# Reading a Nanobody Interface, One Swap at a Time

Our target was a bacterial translation elongation factor-like protein.

Target sequence: MFSEGVRSDQVVGEITHFFPRIQVVVVKMLKGSMRMGDRVRIKGKTTDFTQPVRSMQIESVDVKVVRKGQIIGLKVEQEARVGDKVYKLP

Starting nanobody: QVQLVESGGGLVQAGGSLRLSCAVSGRISKNIIIGWFRQAPGKEREFVAGILPKEPVSYVADSAKGRFTISRDNAKNSVYLQMDSLKPEDTALYYCAAIEPTKKREDTNPDKQMYWGQGTQVTVSS

Co-folded model of the target and the binder:
């Protein structure tokens, strides 16, 4: 039986900042990797949505892949909050 | 209160470069973005680039990618926008802004989390 919730082993990052005027979150990568075009779920106490990764930047430069330890700007389609988790979907 | 003073604007030929500076003073949250917006005549202000004070994180809008670089000098409490390969469509009033990251509810007007400088004019002649 499959759980419809998210699994903790899919967590790749945590949101440390949200800037609604520009629709960007700052994500600290905690484990694994995230690539352009991946589907991700952003989930927290009041947040739950899925989107593709459409724009990621490090130091104002577009990047195709990010990994543990990196801190990135990620364009988001909906509101998120500090502390929300980013889950990589299959 | 956060205070922002822009400088470095001017007239430049297409293809040229300018470096804008934003002197930041007053009470600054560690989670605030310092960024640049611009407003061309008849248009709304649009985001150009932003940088966090303590993280190696900066973000550039699509219109500025590959041409503009944002940087920070913490010793001088300043943020810089290096603008290269300037085009006439870059002509605008450029504002430094402080952007608060915190939102309690989605219906809060995000412009109320903004602090603005007075602007510096950039004019790019063809």
């Amino acid at each position: 039986m499959f759980s419809e919730g998210v699994r903790s082993d899919q967590v790749v990052g945590e949101i440390t900042h949200f800037f609604p005027r520009i629709q960007v979150v700052v994500v600290k990568m905690l484990k694994g990797s995230m690539r352009m075009g991946d589907r991700v779920r952003i989930k927290g106490k009041t947040t739950d949505f899925t989107q593709p990764v459409r724009s990621m930047q490090i130091e104002s430069v577009d990047v195709k892949v990010v990994r543990k330890g990196q801190i990135i700007g990620l364009k988001v389609e909906q509101e998120a909050r500090v502390g929300d988790k980013v889950y990589k979907l299959p | 209160q956060v205070q922002l003073v822009e400088s470095g604007g001017g007239l430049v030929q297409a293809g040229g470069s300018l470096r804008l500076s934003c002197a930041v003073s007053g009470r600054i949250s560690k989670n605030i973005i310092i960024g640049w917006f611009r407003q061309a005549p008849g248009k709304e202000r649009e985001f150009v680039a932003g940088i966090l004070p303590k993280e190696p994180v900066s973000y550039v809008a699509d219109s500025a990618k590959g041409r503009f670089t944002i940087s920070r000098d913490n010793a001088k409490n300043s943020v810089y926008l290096q603008m290269d390969s300037l085009k006439p469509e870059d002509t605008a009033l450029y504002y430094c802004a402080a952007i608060e990251p915190t939102k309690k509810r989605e219906d809060t007007n995000p412009d109320k989390q903004m602090y603005w400088g007075q602007g510096t004019q950039v004019t790019v002649s063809s």

Everything you will hear about structure and binding was computed, the outcomes from predicted interface scores, and none of it has been measured.

## Ser58Asn

We began in CDR2 of the binder, with residues counted sequentially along the chain rather than by an antibody numbering scheme. The swap was Ser58Asn. The old Ser58 sat against the target's Ser60, a loop residue. It paired with it backbone to backbone, and its side chain hydrogen-bonded to both the backbone and the side chain of that same serine.

The variant was a poorer predicted binder than the starting design, so the start remained the incumbent. The model did not place Asn58 reliably, which leaves no new contacts to compare. One cautious inference is that the larger asparagine fitted less easily where a small hydroxyl had made several hydrogen bonds.

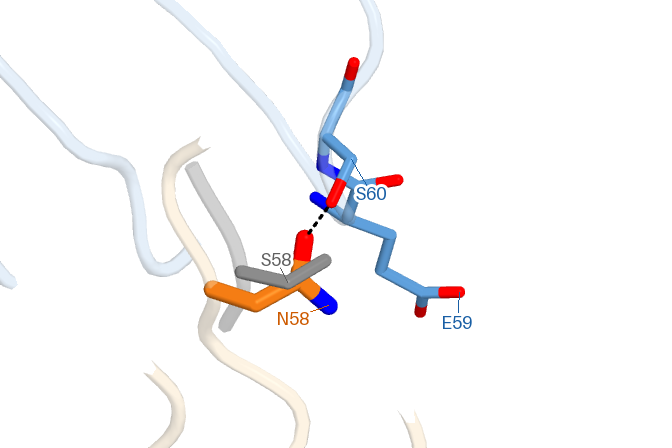
Ser58Asn in close-up, with the old side chain in gray, the new one in orange, and the target's Glu59 and Ser60 in blue. The close-ups each come from a single predicted structure, whose polar contacts are dashed; a bond that most other predictions lack is treated as absent in the text.

## Pro56Gly

Two positions back in the same loop, the swap was Pro56Gly. Proline here only grazed the target's Glu59. Glycine would remove the side chain altogether and loosen the backbone.

The variant was predicted to bind about as tightly as the incumbent, and it was not carried forward. Gly56 made the same glancing contact with Glu59. With so little touching the target before or after, there was probably little for the swap to change.

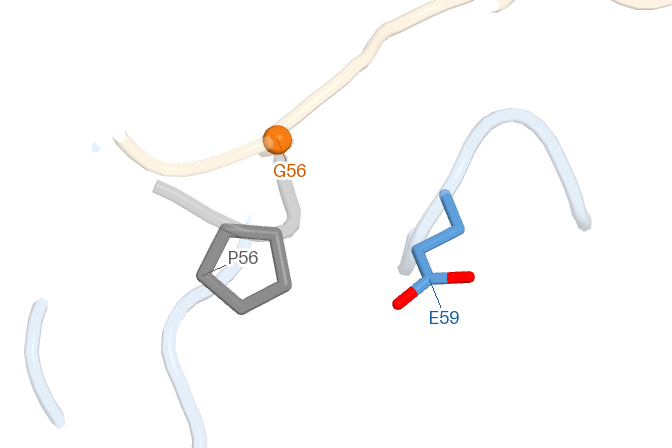
Pro56Gly in close-up, with the target's Glu59.

## Ile99Val

Next came CDR3, and the swap Ile99Val. In the starting design, Ile99 lay at the edge of the target's Phe19, an aromatic residue on a strand, and made only slight contact with it. Valine is also greasy, but one carbon shorter.

In predicted binding, this variant and the incumbent were level, so the incumbent stayed. Val99 packed somewhat more fully against Phe19 in the model. Both side chains are hydrophobic and similar in size, which probably explains why exchanging them mattered so little.

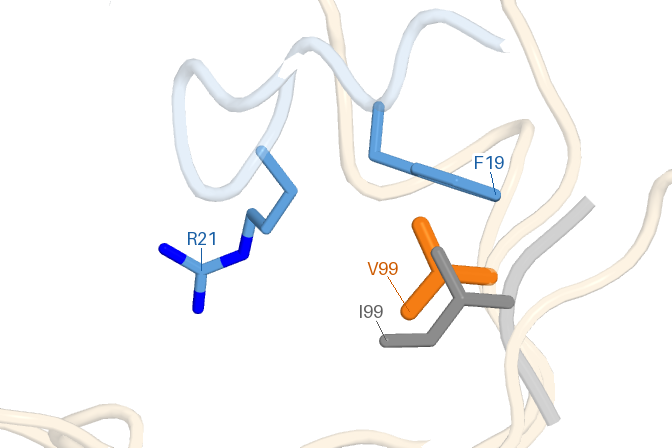
Ile99Val in close-up, with the target's Phe19 and Arg21.

## Glu55Trp

Back in CDR2, the swap was Glu55Trp, a drastic change from a charged side chain to a large aromatic one. Glu55 had hardly touched the target, just brushing Ile71.

You might expect a big effect either way. The prediction showed no real difference, and the incumbent held. Yet the contacts did change: Trp55 packed against the target's His17 and hydrogen-bonded to it, while Pro110, over in CDR3, lost its packing on Arg21. Perhaps the gain and the loss offset each other, though the contacts alone cannot prove that.

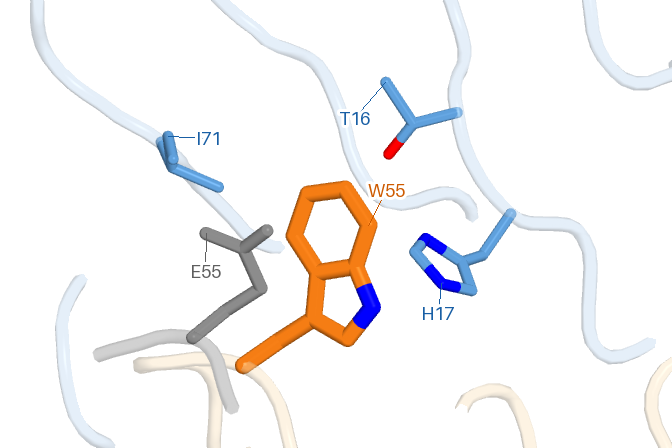
Glu55Trp in close-up, with the target's Thr16, His17 and Ile71.

## Ile33Met

Now to CDR1, and Ile33Met. The old Ile33 packed against the target's Phe19. Methionine is hydrophobic too, but longer and more flexible.

This variant was a much better predicted binder than the starting design, and it became the new incumbent. Met33 kept Phe19 and also reached the target's Ile22, in the neighboring loop. Elsewhere in the binder, Thr102 now packed on Phe18, Gln113 on Pro20 and Trp116 on Arg21. The likely reason is the longer greasy side chain, which could cover two hydrophobic residues where isoleucine had covered one.

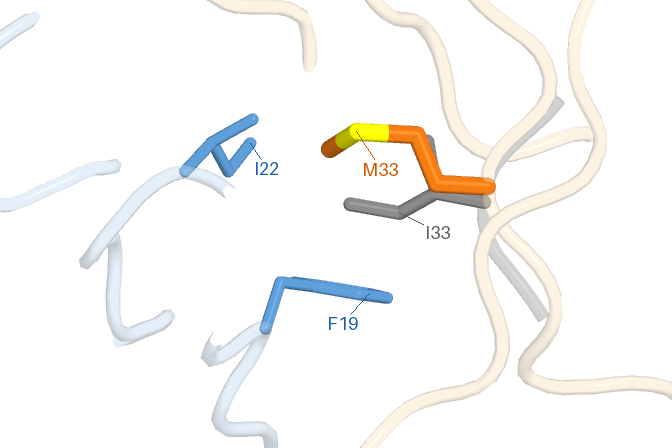
Ile33Met in close-up, with the target's Phe19 and Ile22.

## Thr102Glu

With Met33 in place, the next swap was Thr102Glu in CDR3. Thr102 paired backbone to backbone with the target's Phe18, packed on it, and added a side-chain hydrogen bond to its backbone.

The result was a tie in predicted binding, and the incumbent was kept. Glu102 held on to the backbone pairing and the packing but lost the side-chain hydrogen bond. Gln113 and Trp116 also let go of Pro20 and Arg21. The backbone pairing does not depend on which side chain is present, and its survival may be why the position tolerated the change.

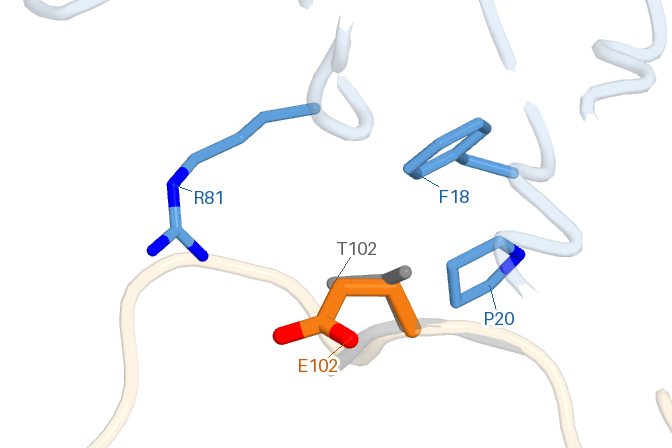
Thr102Glu in close-up, with the target's Phe18, Pro20 and Arg81.

## Pro101Ser

One residue earlier, the swap was Pro101Ser. In the incumbent, Pro101 packed against the target's His17 and Phe19. Proline has no hydroxyl to offer and serine does, at the price of some hydrophobic surface.

This variant was predicted to bind more tightly, and it took over as the incumbent. Ser101 still packed on His17 and Phe19, and its side chain now hydrogen-bonded to the backbone of Phe18. In CDR1, Asn31 lost its contacts with His17 while the backbone of Lys30 picked up a hydrogen bond to it. The new hydrogen bond from Ser101, gained without giving up the packing, is the most plausible source of the predicted improvement.

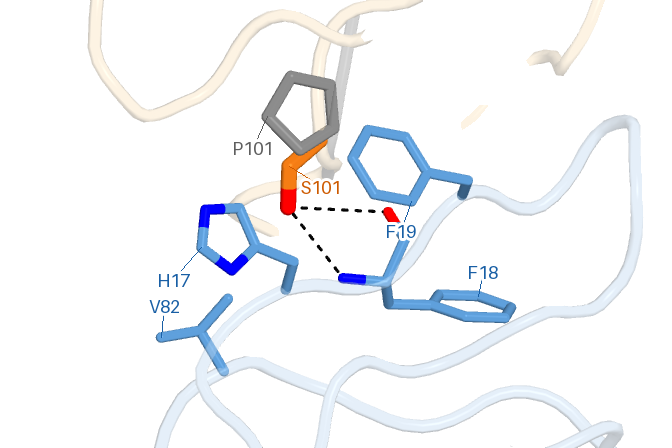
Pro101Ser in close-up, with the target's His17, Phe18, Phe19 and Val82.

## Thr102Glu, with Ser101 in Place

The same swap, Thr102Glu, was then made beside the new Ser101. By now Thr102 paired backbone to backbone with Phe18 and packed on Pro20, without the side-chain hydrogen bond it had made earlier.

Once more the two designs were predicted to bind about equally, and the incumbent did not change. Glu102 kept the backbone pairing and packed on both Phe18 and Pro20. As before, the side chain appeared to matter less here than the backbone.

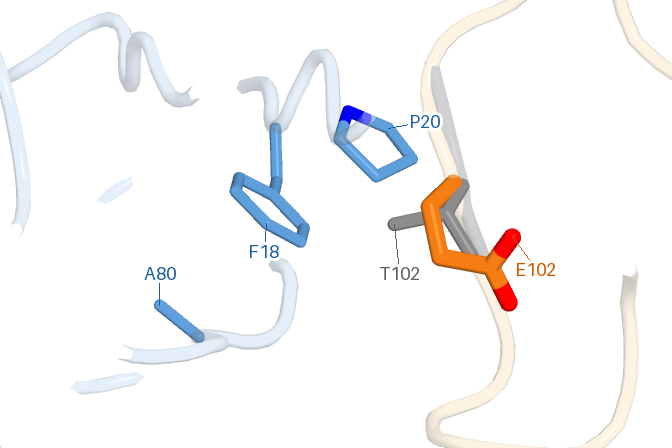
Thr102Glu beside Ser101 in close-up, with the target's Phe18, Pro20 and Ala80.

## Ser101Met

What about a large greasy side chain at position 101? The swap was Ser101Met, and the serine it replaced packed on His17 and Phe19 and hydrogen-bonded to the backbone of Phe18.

The variant was predicted to bind far more weakly, so Ser101 stayed. Met101 did gain packing: it touched His17, Phe19 and also Val82. What it could not replace was the hydrogen bond to Phe18. That loss, perhaps together with the difficulty of fitting a bulkier side chain, probably outweighed the extra hydrophobic contact.

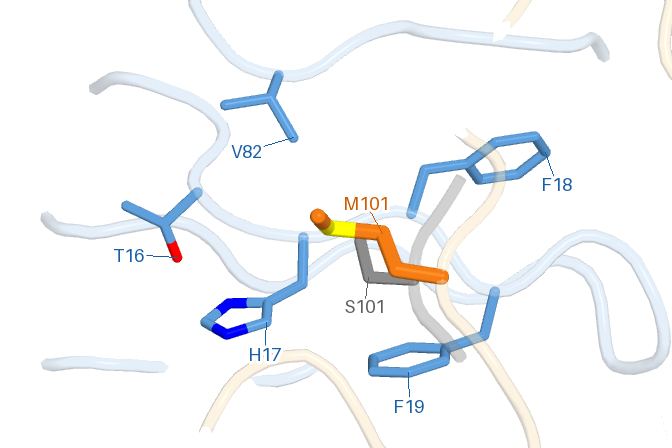
Ser101Met in close-up, with the target's Thr16, His17, Phe18, Phe19 and Val82.

## Tyr59Ser

We returned to CDR2 for Tyr59Ser. Tyr59 did a great deal in the incumbent. It packed across three strand residues of the target, Val24, Gln57 and Gly73, hydrogen-bonded to Ser55, and made a backbone hydrogen bond to Ser60.

The variant was a far poorer predicted binder, and the incumbent stood. Ser59 only skimmed Val24 and Gln57, and neither hydrogen bond remained. Leu52 also lost its packing on His17, while Ser58 gained a hydrogen bond to the backbone of Glu59. The simplest inference is size: serine is too small to fill the space that tyrosine had covered.

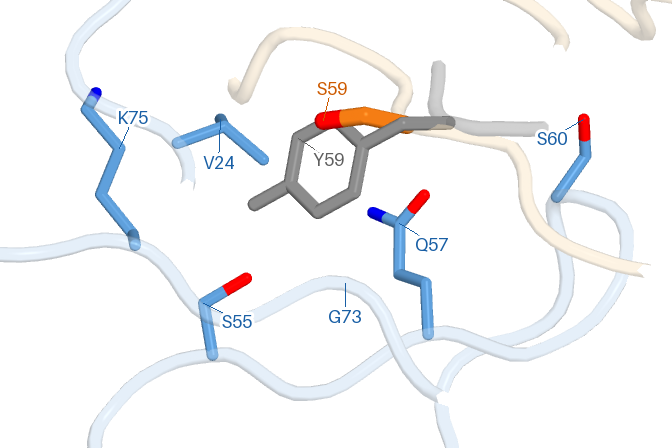
Tyr59Ser in close-up, with the target's Val24, Ser55, Gln57, Ser60, Gly73 and Lys75.

## Gln113Val

Toward the end of CDR3, the swap was Gln113Val. Gln113 made only a marginal contact with the target's Pro20.

Even so, this was a poorer predicted binder than the incumbent, and it was set aside. Val113 touched Pro20 just as lightly as glutamine had. The listed contacts therefore do not explain the drop, and we should leave it unexplained.

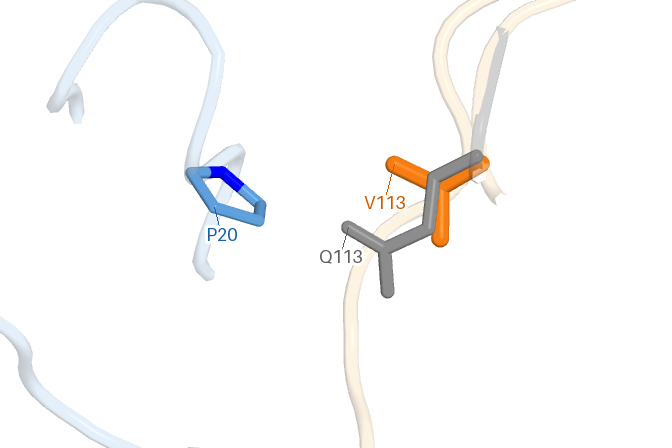
Gln113Val in close-up, with the target's Pro20.

## Tyr59Gln

Tyr59 came up again, this time as Tyr59Gln. The old contacts were the same as before: packing on Val24, Gln57 and Gly73, with hydrogen bonds to Ser55 and Ser60. Glutamine is longer than serine and polar, but has no aromatic ring.

The variant was predicted to bind more weakly, and tyrosine kept its place. Gln59 still packed on all three strand residues, but both hydrogen bonds were gone. So packing alone did not appear to be enough. Losing those bonds, along with the aromatic ring, probably accounts for the decline.

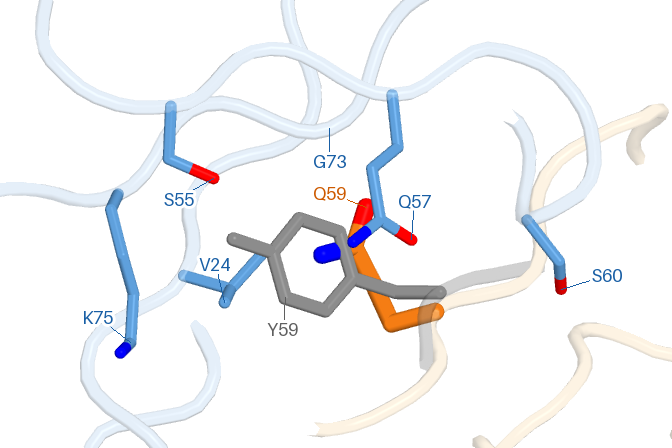
Tyr59Gln in close-up, with the target's Val24, Ser55, Gln57, Ser60, Gly73 and Lys75.

## Lys103Glu

In CDR3, the swap Lys103Glu reversed a charge. Lys103 came only faintly near the target's Arg81, and two positive charges side by side might sound like something to fix.

The prediction moved very little, and the incumbent was retained. Glu103 touched Arg81 as faintly as lysine had, with no salt bridge in the model. Opposite charges help most when they come close together, and here they probably did not.

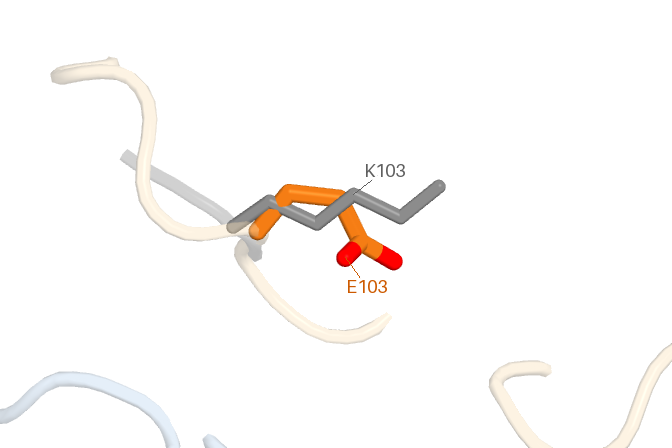
Lys103Glu in close-up, with no target residue close enough to be drawn.

## Ile99Met

Position 99 had already been tried as valine on the starting design. Now the swap was Ile99Met, alongside Met33 and Ser101. Ile99 packed on the target's Phe19.

This variant was a better predicted binder, and it became the incumbent. Met99 kept Phe19 and added Ile22. The probable reason is reach: a longer hydrophobic side chain extended to a second greasy residue, which the shorter valine had not done.

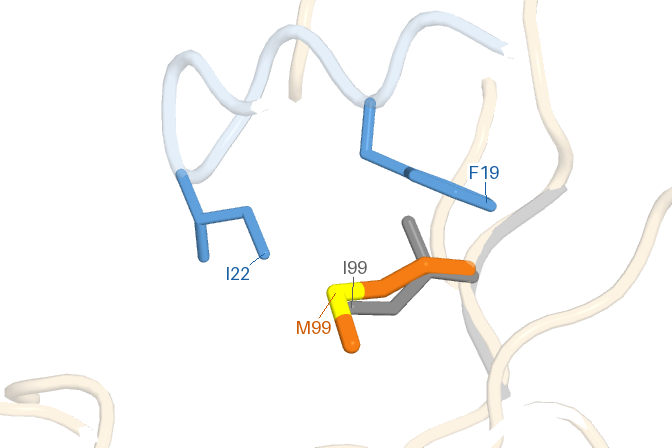
Ile99Met in close-up, with the target's Phe19 and Ile22.

## Met114Leu

Still in CDR3, the swap was Met114Leu. Met114 packed against the target's Arg21, presumably along the carbon chain that carries its charge.

Predicted binding was essentially unchanged, and methionine remained. Leu114 packed on Arg21 as well. The two side chains are both hydrophobic and close in size, so either could probably do this job.

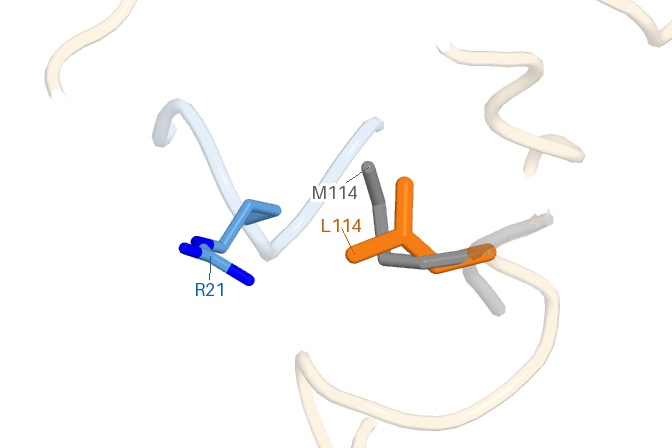
Met114Leu in close-up, with the target's Arg21.

## Ser101Leu

Position 101 was tested once more, with Ser101Leu. The serine still packed on His17 and Phe19 and hydrogen-bonded to the backbone of Phe18.

The variant was a much poorer predicted binder, and the incumbent was untouched. Leu101 packed only on Phe18, without the hydrogen bond. Met33 lost Ile22 and Met99 lost Phe19, while Val57 gained Ile71 and Gln113 gained Pro20. As with methionine at this position, a bulky side chain that cannot hydrogen-bond was probably a poor replacement for a small one that can.

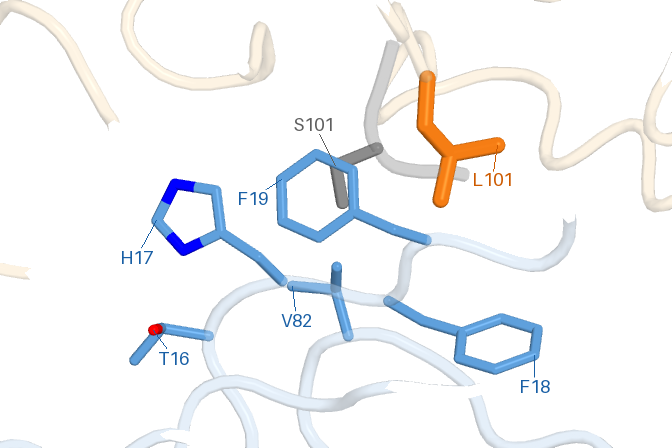
Ser101Leu in close-up, with the target's Thr16, His17, Phe18, Phe19 and Val82.

## Glu100Asp

Beside it, the swap Glu100Asp kept the negative charge but shortened the side chain. Glu100 lay at the fringe of Phe18, Phe19 and Pro20.

The two designs were predicted to bind about equally, so glutamate stayed. Asp100 just reached Phe19. Thr102 lost its packing on Pro20, and Pro56 gained packing on Ile71. With the charge unchanged and the contacts so slight, a small effect is unsurprising.

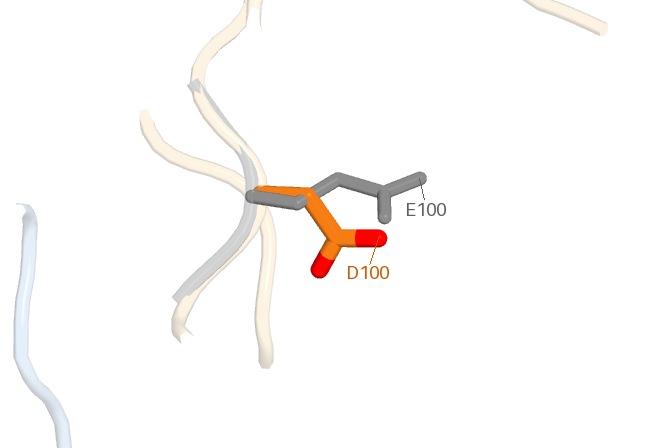
Glu100Asp in close-up, with no target residue close enough to be drawn.

## The Final Design

The best design overall carried three swaps, Ile33Met, Pro101Ser and Ile99Met. It was a far better predicted binder than the start, with a confidently modelled interface.

Final sequence: QVQLVESGGGLVQAGGSLRLSCAVSGRISKNIMIGWFRQAPGKEREFVAGILPKEPVSYVADSAKGRFTISRDNAKNSVYLQMDSLKPEDTALYYCAAMESTKKREDTNPDKQMYWGQGTQVTVSS

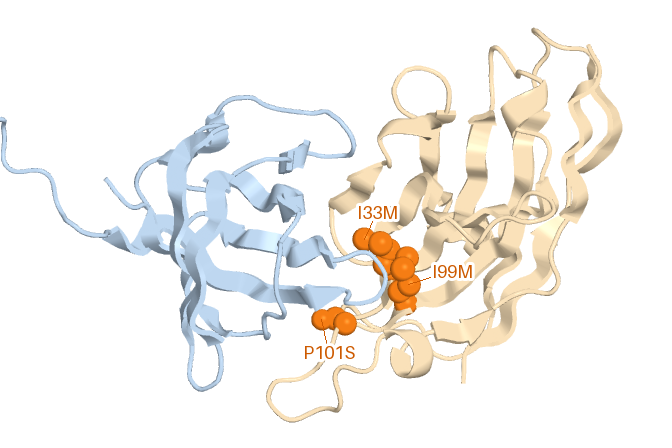
The whole final complex, with the target in pale blue, the binder in pale orange, and the side chains that differ from the start as orange spheres.

## What This Target Wants from a Binder

The predictions favor long, flexible hydrophobic side chains at positions 33 and 99, where methionine covered the target's Phe19 and Ile22. Each of those swaps was tested singly, and each improved the prediction.

Position 101 favors a small side chain that can hydrogen-bond to the backbone of Phe18. Serine did better than proline, while methionine and leucine both fell far behind.

Position 59 favors tyrosine, which combines broad packing with a hydrogen bond to Ser55. Serine and glutamine each fell short. Serine also looked preferable at 58, though only asparagine was compared with it. Valine is best avoided at 113, for reasons the contacts do not show.

Positions 55, 56, 100, 102, 103 and 114 tolerated the swaps tried, so they offer room to adjust other properties. In the model, Lys65 also formed a salt bridge with Asp62, and Asp111 with Arg21. Neither was tested, so keeping them is the cautious choice.